Student: This site on the ribonuclease P protein component of Francisella tularensis mixes greasy side chains with charges of both signs. How does a nanobody cover the first while satisfying the second?

The target sequence is: NILDKSEIQQAFDSVENKLRTLHFTFLLAKRNIKDPGLCVILTKKYIKKATKRNLCRRIIKESFLLHKDLLDHKSLIVLSKKT

The starting nanobody is: QVQLVESGGGLVQAGGSLRLSCAASRRDIDGYTMAWFRQAPGKEREFVAKIILIIDIPTYGDSVKGRFTISRDNAEYLVYLQMDSLKPEDTAVYYCAASTDYTRLRKAEAYEYWGQGTQVTVSS

Predicted structure:
């Protein structure tokens, strides 16, 4: 499930874990309902081509959906980052 | 490796307004969370407001919600704290802070970079 604005705000207030990779920061936040949430923020500043941003969004969403059972009560936030 | 400089503090009567500014020494601040904390004499630093710049989402401490607004000037690398309906209880040194860590962002310990502080005094 894609988080709305209020859910994004709440998720950033309850981040429990962080993983930084070369291109992305992944944040795992507590969520009060079982159905997991997803927020993907890819900026033009760090990933310049729109086609690459769209590809990344698709891959991230597909992976999230495939592994939802591992994310009960969690929100996953994916941020582009400066390499 | 960002330097932060606050300005805009001063003396104001209760019910009045002030706007604080925080100037960052770097252009590339979108990866930061910027925050304001305040410290009254004899008290620990208190969270006032933060803005997560990559998503442009503000969050406020309960004591200032509805009265204070944190915002950003994209062209100037400035973060503002607009303080309306000021009360004597708002009297404190206000600090601008920055973090690249997205955990525990209401806690002062999460912030790596701090300004020198600017005094705000609200008289009765």
């Amino acid at each position: 499930n894609i988080l709305d604005k209020s859910e994004i705000q709440q998720a950033f207030d309850s981040v429990e874990n962080k993983l930084r990779t070369l291109h992305f920061t992944f944040l795992l936040a507590k969520r009060n309902i079982k159905d997991p949430g997803l927020c993907v923020i890819l900026t033009k500043k760090y990933i310049k081509k729109a086609t690459k941003r769209n590809l990344c969004r698709r891959i991230i969403k597909e992976s999230f959906l495939l592994h939802k059972d591992l994310l009960d009560h969690k929100s996953l936030i994916v941020l582009s980052k400066k390499t | 490796q960002v330097q932060l400089v606050e300005s805009g503090g001063g003396l104001v009567q209760a019910g009045g307004s002030l706007r604080l500014s925080c100037a960052a020494s770097r252009r590339d601040i979108d990866g930061y969370t910027m925050a304001w904390f305040r410290q009254a004499p004899g008290k620990e630093r208190e969270f006032v407001a933060k803005i997560i710049l990559i998503i442009d989402i503000p969050t406020y401490g309960d004591s200032v919600k509805g009265r204070f607004t944190i915002s950003r000037d994209n062209a100037e690398y400035l973060v503002y704290l607009q303080m309306d309906s000021l009360k004597p209880e708002d009297t404190a040194v206000y600090y601008c802070a920055a973090s690249t860590d997205y955990t525990r962002l209401r806690k002062a310990e999460a912030y790596e970079y701090w300004g020198q502080g600017t005094q705000v005094t609200v008289s009765s």

Tutor: Its three binding loops, CDR1 to CDR3, offer both kinds of chemistry. All structures and outcomes here are computed by a predictive model, not measured. Numbering runs sequentially along each chain, with no antibody scheme. Mutations are always in the binder, and each mutant is compared with the working design, the best so far.

Student: Asp30 in CDR1 pairs with target Lys45, Ile52 in CDR2 rests on target Phe12, and Asp101 in CDR3 pairs with target Lys18. What's the verdict on Asp30 to Glu, Ile52 to Thr and Asp101 to Phe?

Tutor: Unfavorable: much weaker predicted binding. No reliable pose emerges, so I can only suspect the lost charge or the added polarity beside Phe12.

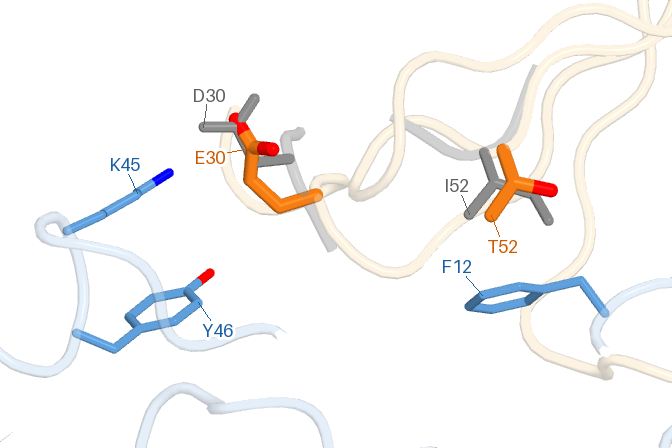
Asp30 to Glu and Ile52 to Thr near Phe12, Lys45 and Tyr46, with old side chains gray, new ones orange and target residues blue. The close-ups each come from a single predicted structure, whose polar contacts are dashed; only those that persist from model to model count as bonds in the text.

Student: Ile57 in CDR2 touches target Ile8 and Gln9, and Thr103 in CDR3 touches target Val15. Do Ile52 to Tyr, Ile57 to Leu and Thr103 to Phe make the binder less sticky?

Tutor: Yes, less sticky in the prediction. The new rings may be too bulky, but the pose is too uncertain to tell.

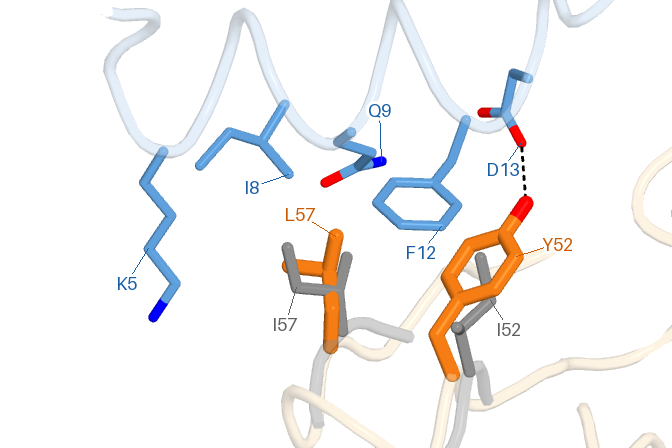
Ile57 to Leu and Ile52 to Tyr near target Ile8, Gln9 and Phe12.

Student: Pro58 in CDR2 makes a backbone hydrogen bond to target Gln9. Do Pro58 to His and Asp101 to Gln destabilize the association?

Tutor: Yes, the modelled association is less stable, again without a dependable pose. Proline may help shape the loop. We still have the starting design.

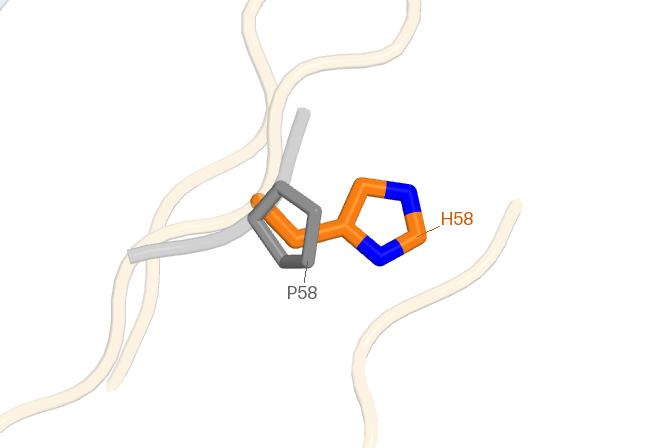
Pro58 to His, with no target residue close enough to draw.

Student: Ile55 in CDR2 lies against target Phe12 and Ile41. What's the verdict on Ile52 to Val with Ile55 to Asn?

Tutor: Favorable: stronger predicted binding, and this becomes the working design. Val52 keeps Phe12, Asn55 keeps only Ile41, and binder Asp28 gains a hydrogen bond to target Tyr46. A less bulky loop may settle more easily, though neither mutation can be credited alone.

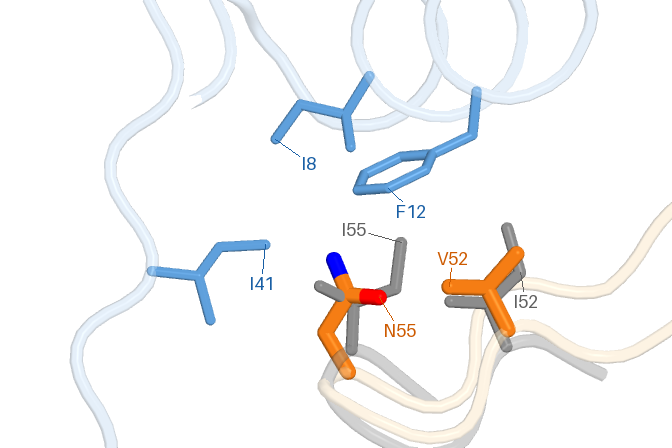
Ile55 to Asn and Ile52 to Val near target Ile8, Phe12 and Ile41.

Student: Asp101 now holds target Lys18 by a salt bridge and a backbone hydrogen bond, and Thr103 touches Val15. Do Asp101 to Glu and Thr103 to Arg reduce stickiness?

Tutor: Yes, the model predicts a steep drop. Arg103 reaches target Glu16 and bonds to its backbone, but Glu101 keeps only the salt bridge, and binder Asp28 loses Tyr46. The longer side chains may shift the fit.

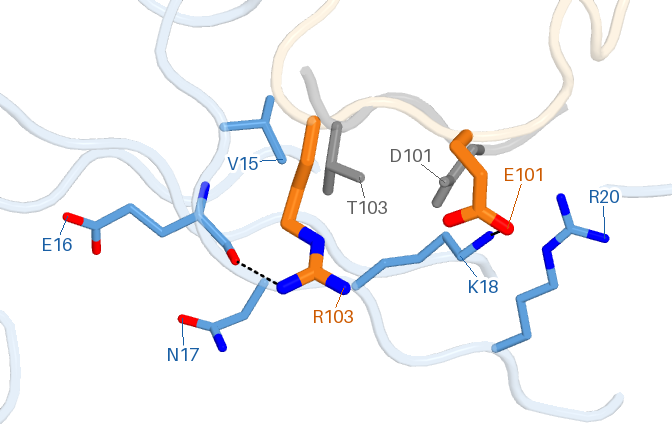
Thr103 to Arg and Asp101 to Glu near target Val15, Glu16 and Lys18.

Student: Val52 touches target Phe12, and Tyr102 in CDR3 covers Phe12, Leu27 and Leu79. Do Val52 to Thr and Tyr102 to Phe loosen the association?

Tutor: Yes, it is computed to be far less stable. Both retain their partners, and Phe102 adds target Val15, but binder Asp28 loses Lys45 and Tyr46. Perhaps a hydroxyl is unwelcome at 52 or useful at 102; the local contacts don't explain it.

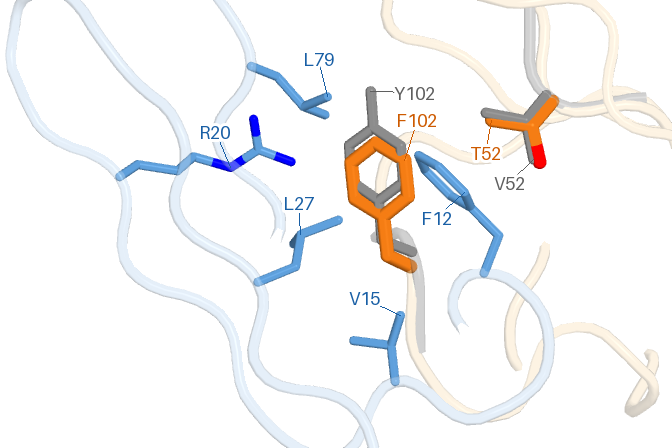
Tyr102 to Phe and Val52 to Thr near target Phe12, Leu27 and Leu79.

Student: Ile57 touches target Ile8 and Gln9, Thr103 touches Val15, and Thr100 in CDR3 makes a backbone hydrogen bond with Arg20. How do Ile57 to Leu, Thr100 to Asn and Thr103 to Ile fare?

Tutor: Favorably: predicted binding strengthens, and all three enter the working design. Leu57 trades target Ile8 for Phe12, Asn100 preserves the backbone bond, and Ile103 spreads over Val15, Glu16 and Asn17. Better nonpolar coverage is a plausible reason. Leu57 also appeared in a weaker mutant, so company matters.

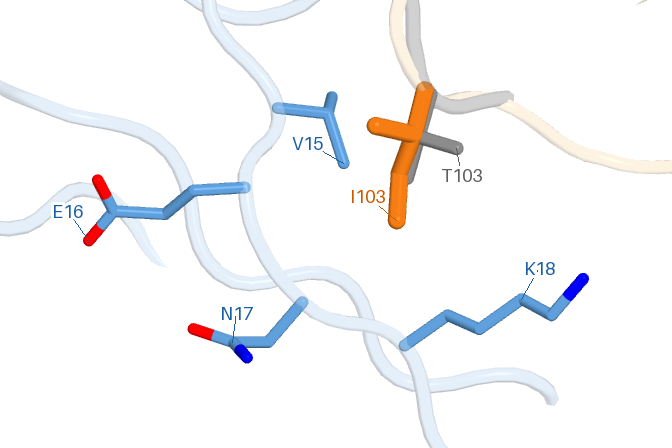
Thr103 to Ile near target Val15, Glu16 and Asn17.

Student: In CDR2, Ile54 contacts target Ile41, Thr43 and Leu79, Asn55 contacts Ile41, and Leu57 contacts Gln9 and Phe12. Is the binder less sticky with Ile54 to Leu, Asn55 to Asp and Leu57 to Gln?

Tutor: Yes, far less, by prediction. Leu54 and Asp55 lose steady contact, while Gln57 touches target Ile8 and Phe12. This greasy patch probably dislikes a charge, and may be particular about side-chain branching.

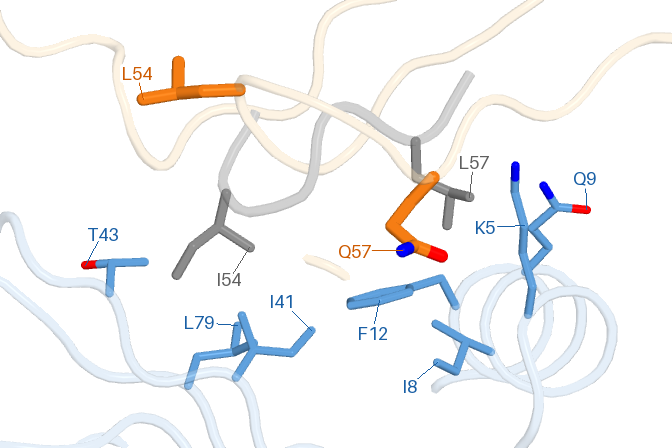
Leu57 to Gln and Ile54 to Leu near target Phe12, Ile41, Thr43 and Leu79.

Student: Arg27 in CDR1 grazes target Lys45, Pro58 grazes Gln9, and Tyr102 covers Phe12, Val15, Leu27 and Leu79. Do Arg27 to Gln, Pro58 to Arg and Tyr102 to Leu destabilize the complex?

Tutor: Yes, greatly in the model, which finds no trustworthy pose. Losing the broad ring is a likely cause, though losing proline could also matter.

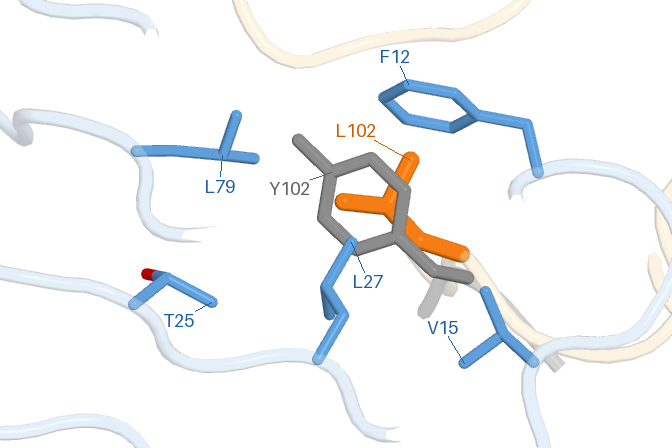
Tyr102 to Leu near target Phe12, Val15, Leu27 and Leu79.

Student: Arg27 skims target Lys45, Thr59 in CDR2 hydrogen-bonds to Gln9, and Ile103 spans Val15 to Asn17. What's the verdict on Arg27 to Asp, Thr59 to Arg and Ile103 to Val?

Tutor: Unfavorable: weaker predicted binding. Arg59 bonds to the target's Gln9 backbone and pairs with Asp13, but Val103 reaches only Val15, Asp27 finds no steady partner, and binder Asp28 loses Lys82. The losses seem to outweigh the new salt bridge.

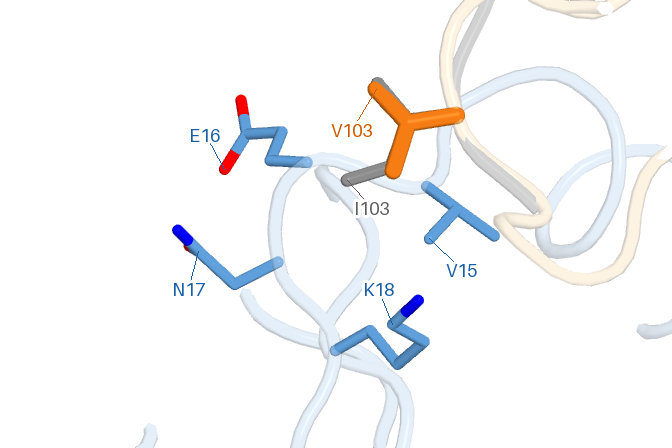
Ile103 to Val near target Val15, Glu16 and Asn17.

Student: Leu57 sits on target Gln9 and Phe12, and Ile103 on Val15 to Asn17. Do Leu57 to Tyr and Ile103 to Leu lower stickiness?

Tutor: Yes, the expected loss is large. Leu103 keeps the same partners, while Tyr57 leaves target Phe12 and lies against Lys5, Ile8 and Gln9. Uncovering Phe12 may be costly, or leucine may fit less snugly at 103.

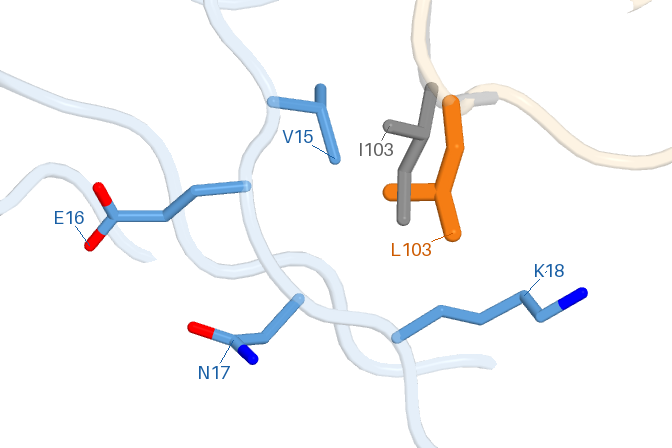
Ile103 to Leu near target Val15, Glu16 and Asn17.

Student: In CDR1, Ile29 has no steady partner and Gly31 brushes target Tyr46, while Asp101 in CDR3 pairs with Lys18. Do Ile29 to Leu, Gly31 to Asp and Asp101 to Asn make the association less stable?

Tutor: No, it is predicted to be more stable, giving a new working design. Asp31 forms a salt bridge with target Arg20, Asn101 hydrogen-bonds to Lys18, and binder Asp30 gains a hydrogen bond to Tyr46. Leu29 stays out of contact. Negative charge may be better placed at 31 than at 101.

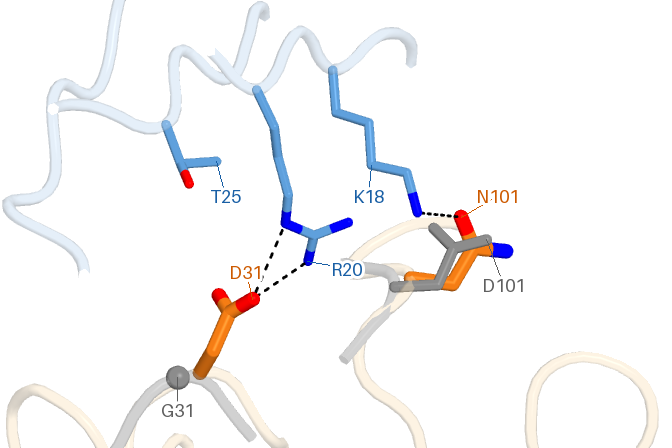
Asp101 to Asn and Gly31 to Asp near target Lys18 and Arg20.

Student: In CDR3, Ser99 and Lys107 lack steady partners, and Arg104 just brushes target Val15. What's the verdict on Ser99 to Thr, Arg104 to Gly and Lys107 to Arg?

Tutor: Indifferent: no real change in predicted binding, so they aren't kept. These positions stay peripheral, which probably explains the tolerance.

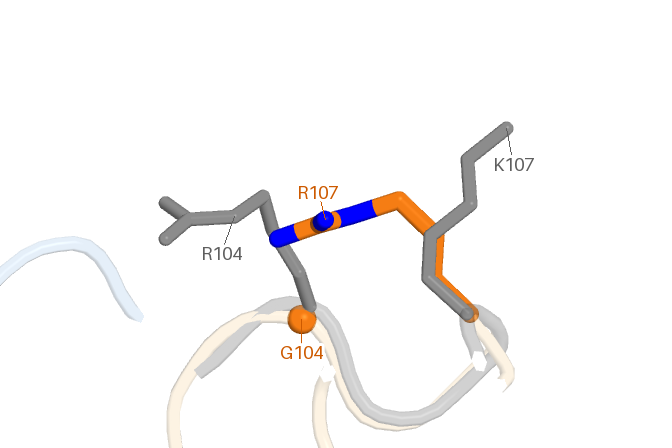
Arg104 to Gly and Lys107 to Arg, with no target residue close enough to draw.

Student: Thr33 in CDR1 and Ala108 in CDR3 also lack steady partners. Is the binder less sticky with Thr33 to Val, Lys107 to Arg and Ala108 to Pro?

Tutor: Yes, less sticky in the model. None gains a steady contact, and binder Asp30 stops resting against target Tyr46. Since Arg107 was tolerated before, Val33 or Pro108 may disturb the loops indirectly.

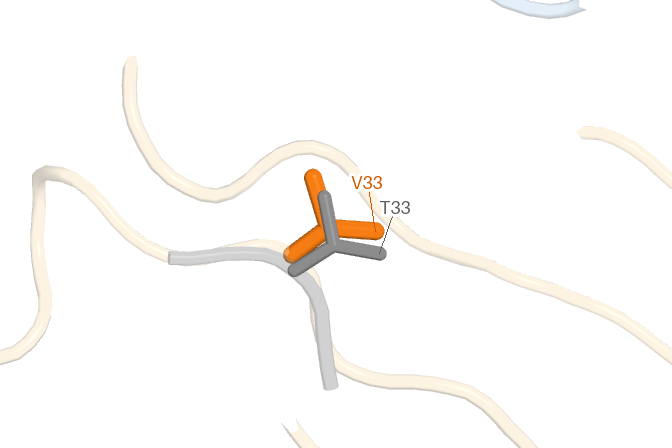
Thr33 to Val, with no target residue close enough to draw.

Student: Val52 touches target Phe12, Asn101 bonds to Lys18, and Ile103 spans Val15 to Asn17. Do Val52 to Ile, Asn101 to Asp and Ile103 to Val weaken the association?

Tutor: Yes, computed stability falls. Ile52 keeps Phe12 and Asp101 restores the salt bridge, but Val103 misses Asn17, and binder Asp30 loses target Tyr46. Again, a salt bridge apparently fails to repay lost contact.

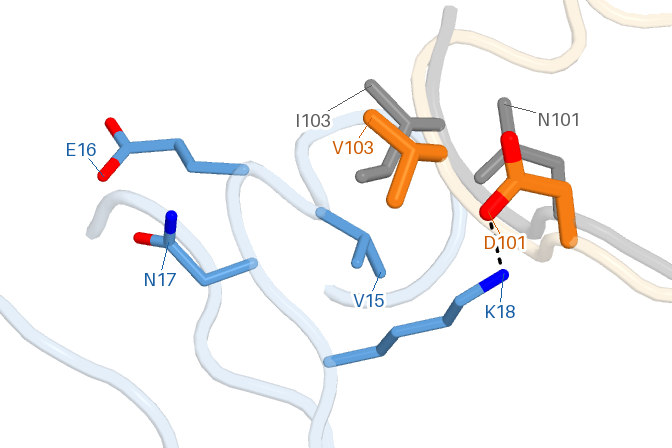
Ile103 to Val and Asn101 to Asp near target Val15, Asn17 and Lys18.

Student: With Leu57 on target Gln9 and Phe12, Asn101 on Lys18 and Ile103 on Val15 to Asn17, what's the verdict on Leu57 to Arg, Asn101 to Asp and Ile103 to Met?

Tutor: Unfavorable: much weaker predicted binding. Arg57 pairs with target Asp13, and Asp101 and Met103 both reach Lys18. However, Arg57 leaves Phe12, binder Asp30 loses Tyr46, and Pro58 loses its bond to Gln9. The new charges may pull the loops out of place.

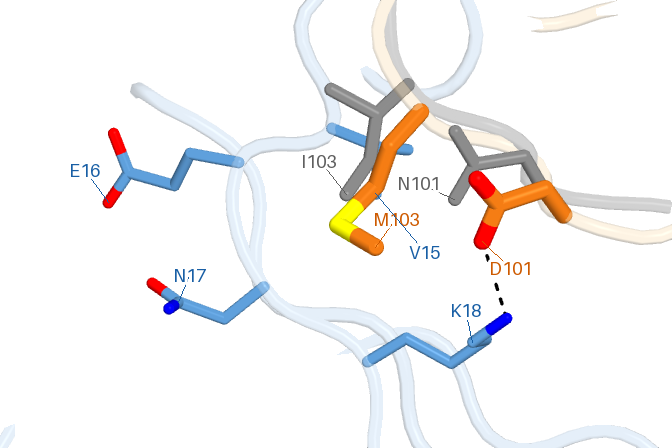
Ile103 to Met and Asn101 to Asp near target Val15, Asn17 and Lys18.

Student: Which design comes out best?

Tutor: The working design with Leu29, Asp31, Val52, Asn55, Leu57, Asn100, Asn101 and Ile103. It is predicted to bind far better than the start, with a confidently modelled interface.

Its sequence is: QVQLVESGGGLVQAGGSLRLSCAASRRDLDDYTMAWFRQAPGKEREFVAKIVLINDLPTYGDSVKGRFTISRDNAEYLVYLQMDSLKPEDTAVYYCAASNNYIRLRKAEAYEYWGQGTQVTVSS

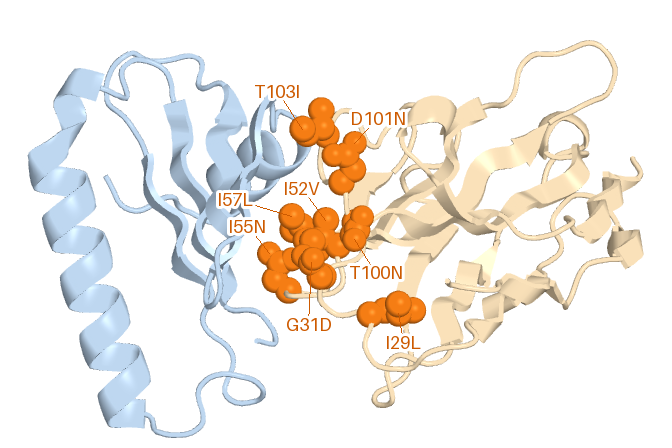
The whole final complex, with the target pale blue, the binder pale orange and side chains that differ from the start as orange spheres.

Student: So what does this target want?

Tutor: The predictions favor a nonpolar center: binder Val52, Leu57 and aromatic Tyr102 around target Phe12, Ile54 on Thr43 and Leu79, neutral Asn55 by Ile41, and Ile103 along Val15 to Asn17.

Around it, they favor matched polar partners. Binder Asp30 and Glu76, a framework residue, meet target Lys45, Asp31 meets Arg20, and Lys50 and Arg106 meet Asp13. Hydrogen bonds join binder Asp30 to Tyr46, Pro58 and Thr59 to Gln9, Asn100 to Arg20, and Asn101 to Lys18.

Mutations came in groups, so individual blame is uncertain. Still, the predictions argue against rings at 52, 57 or 103, threonine at 52, a charge at 55, replacing Pro58 or Tyr102, and buying a salt bridge at the cost of nonpolar coverage.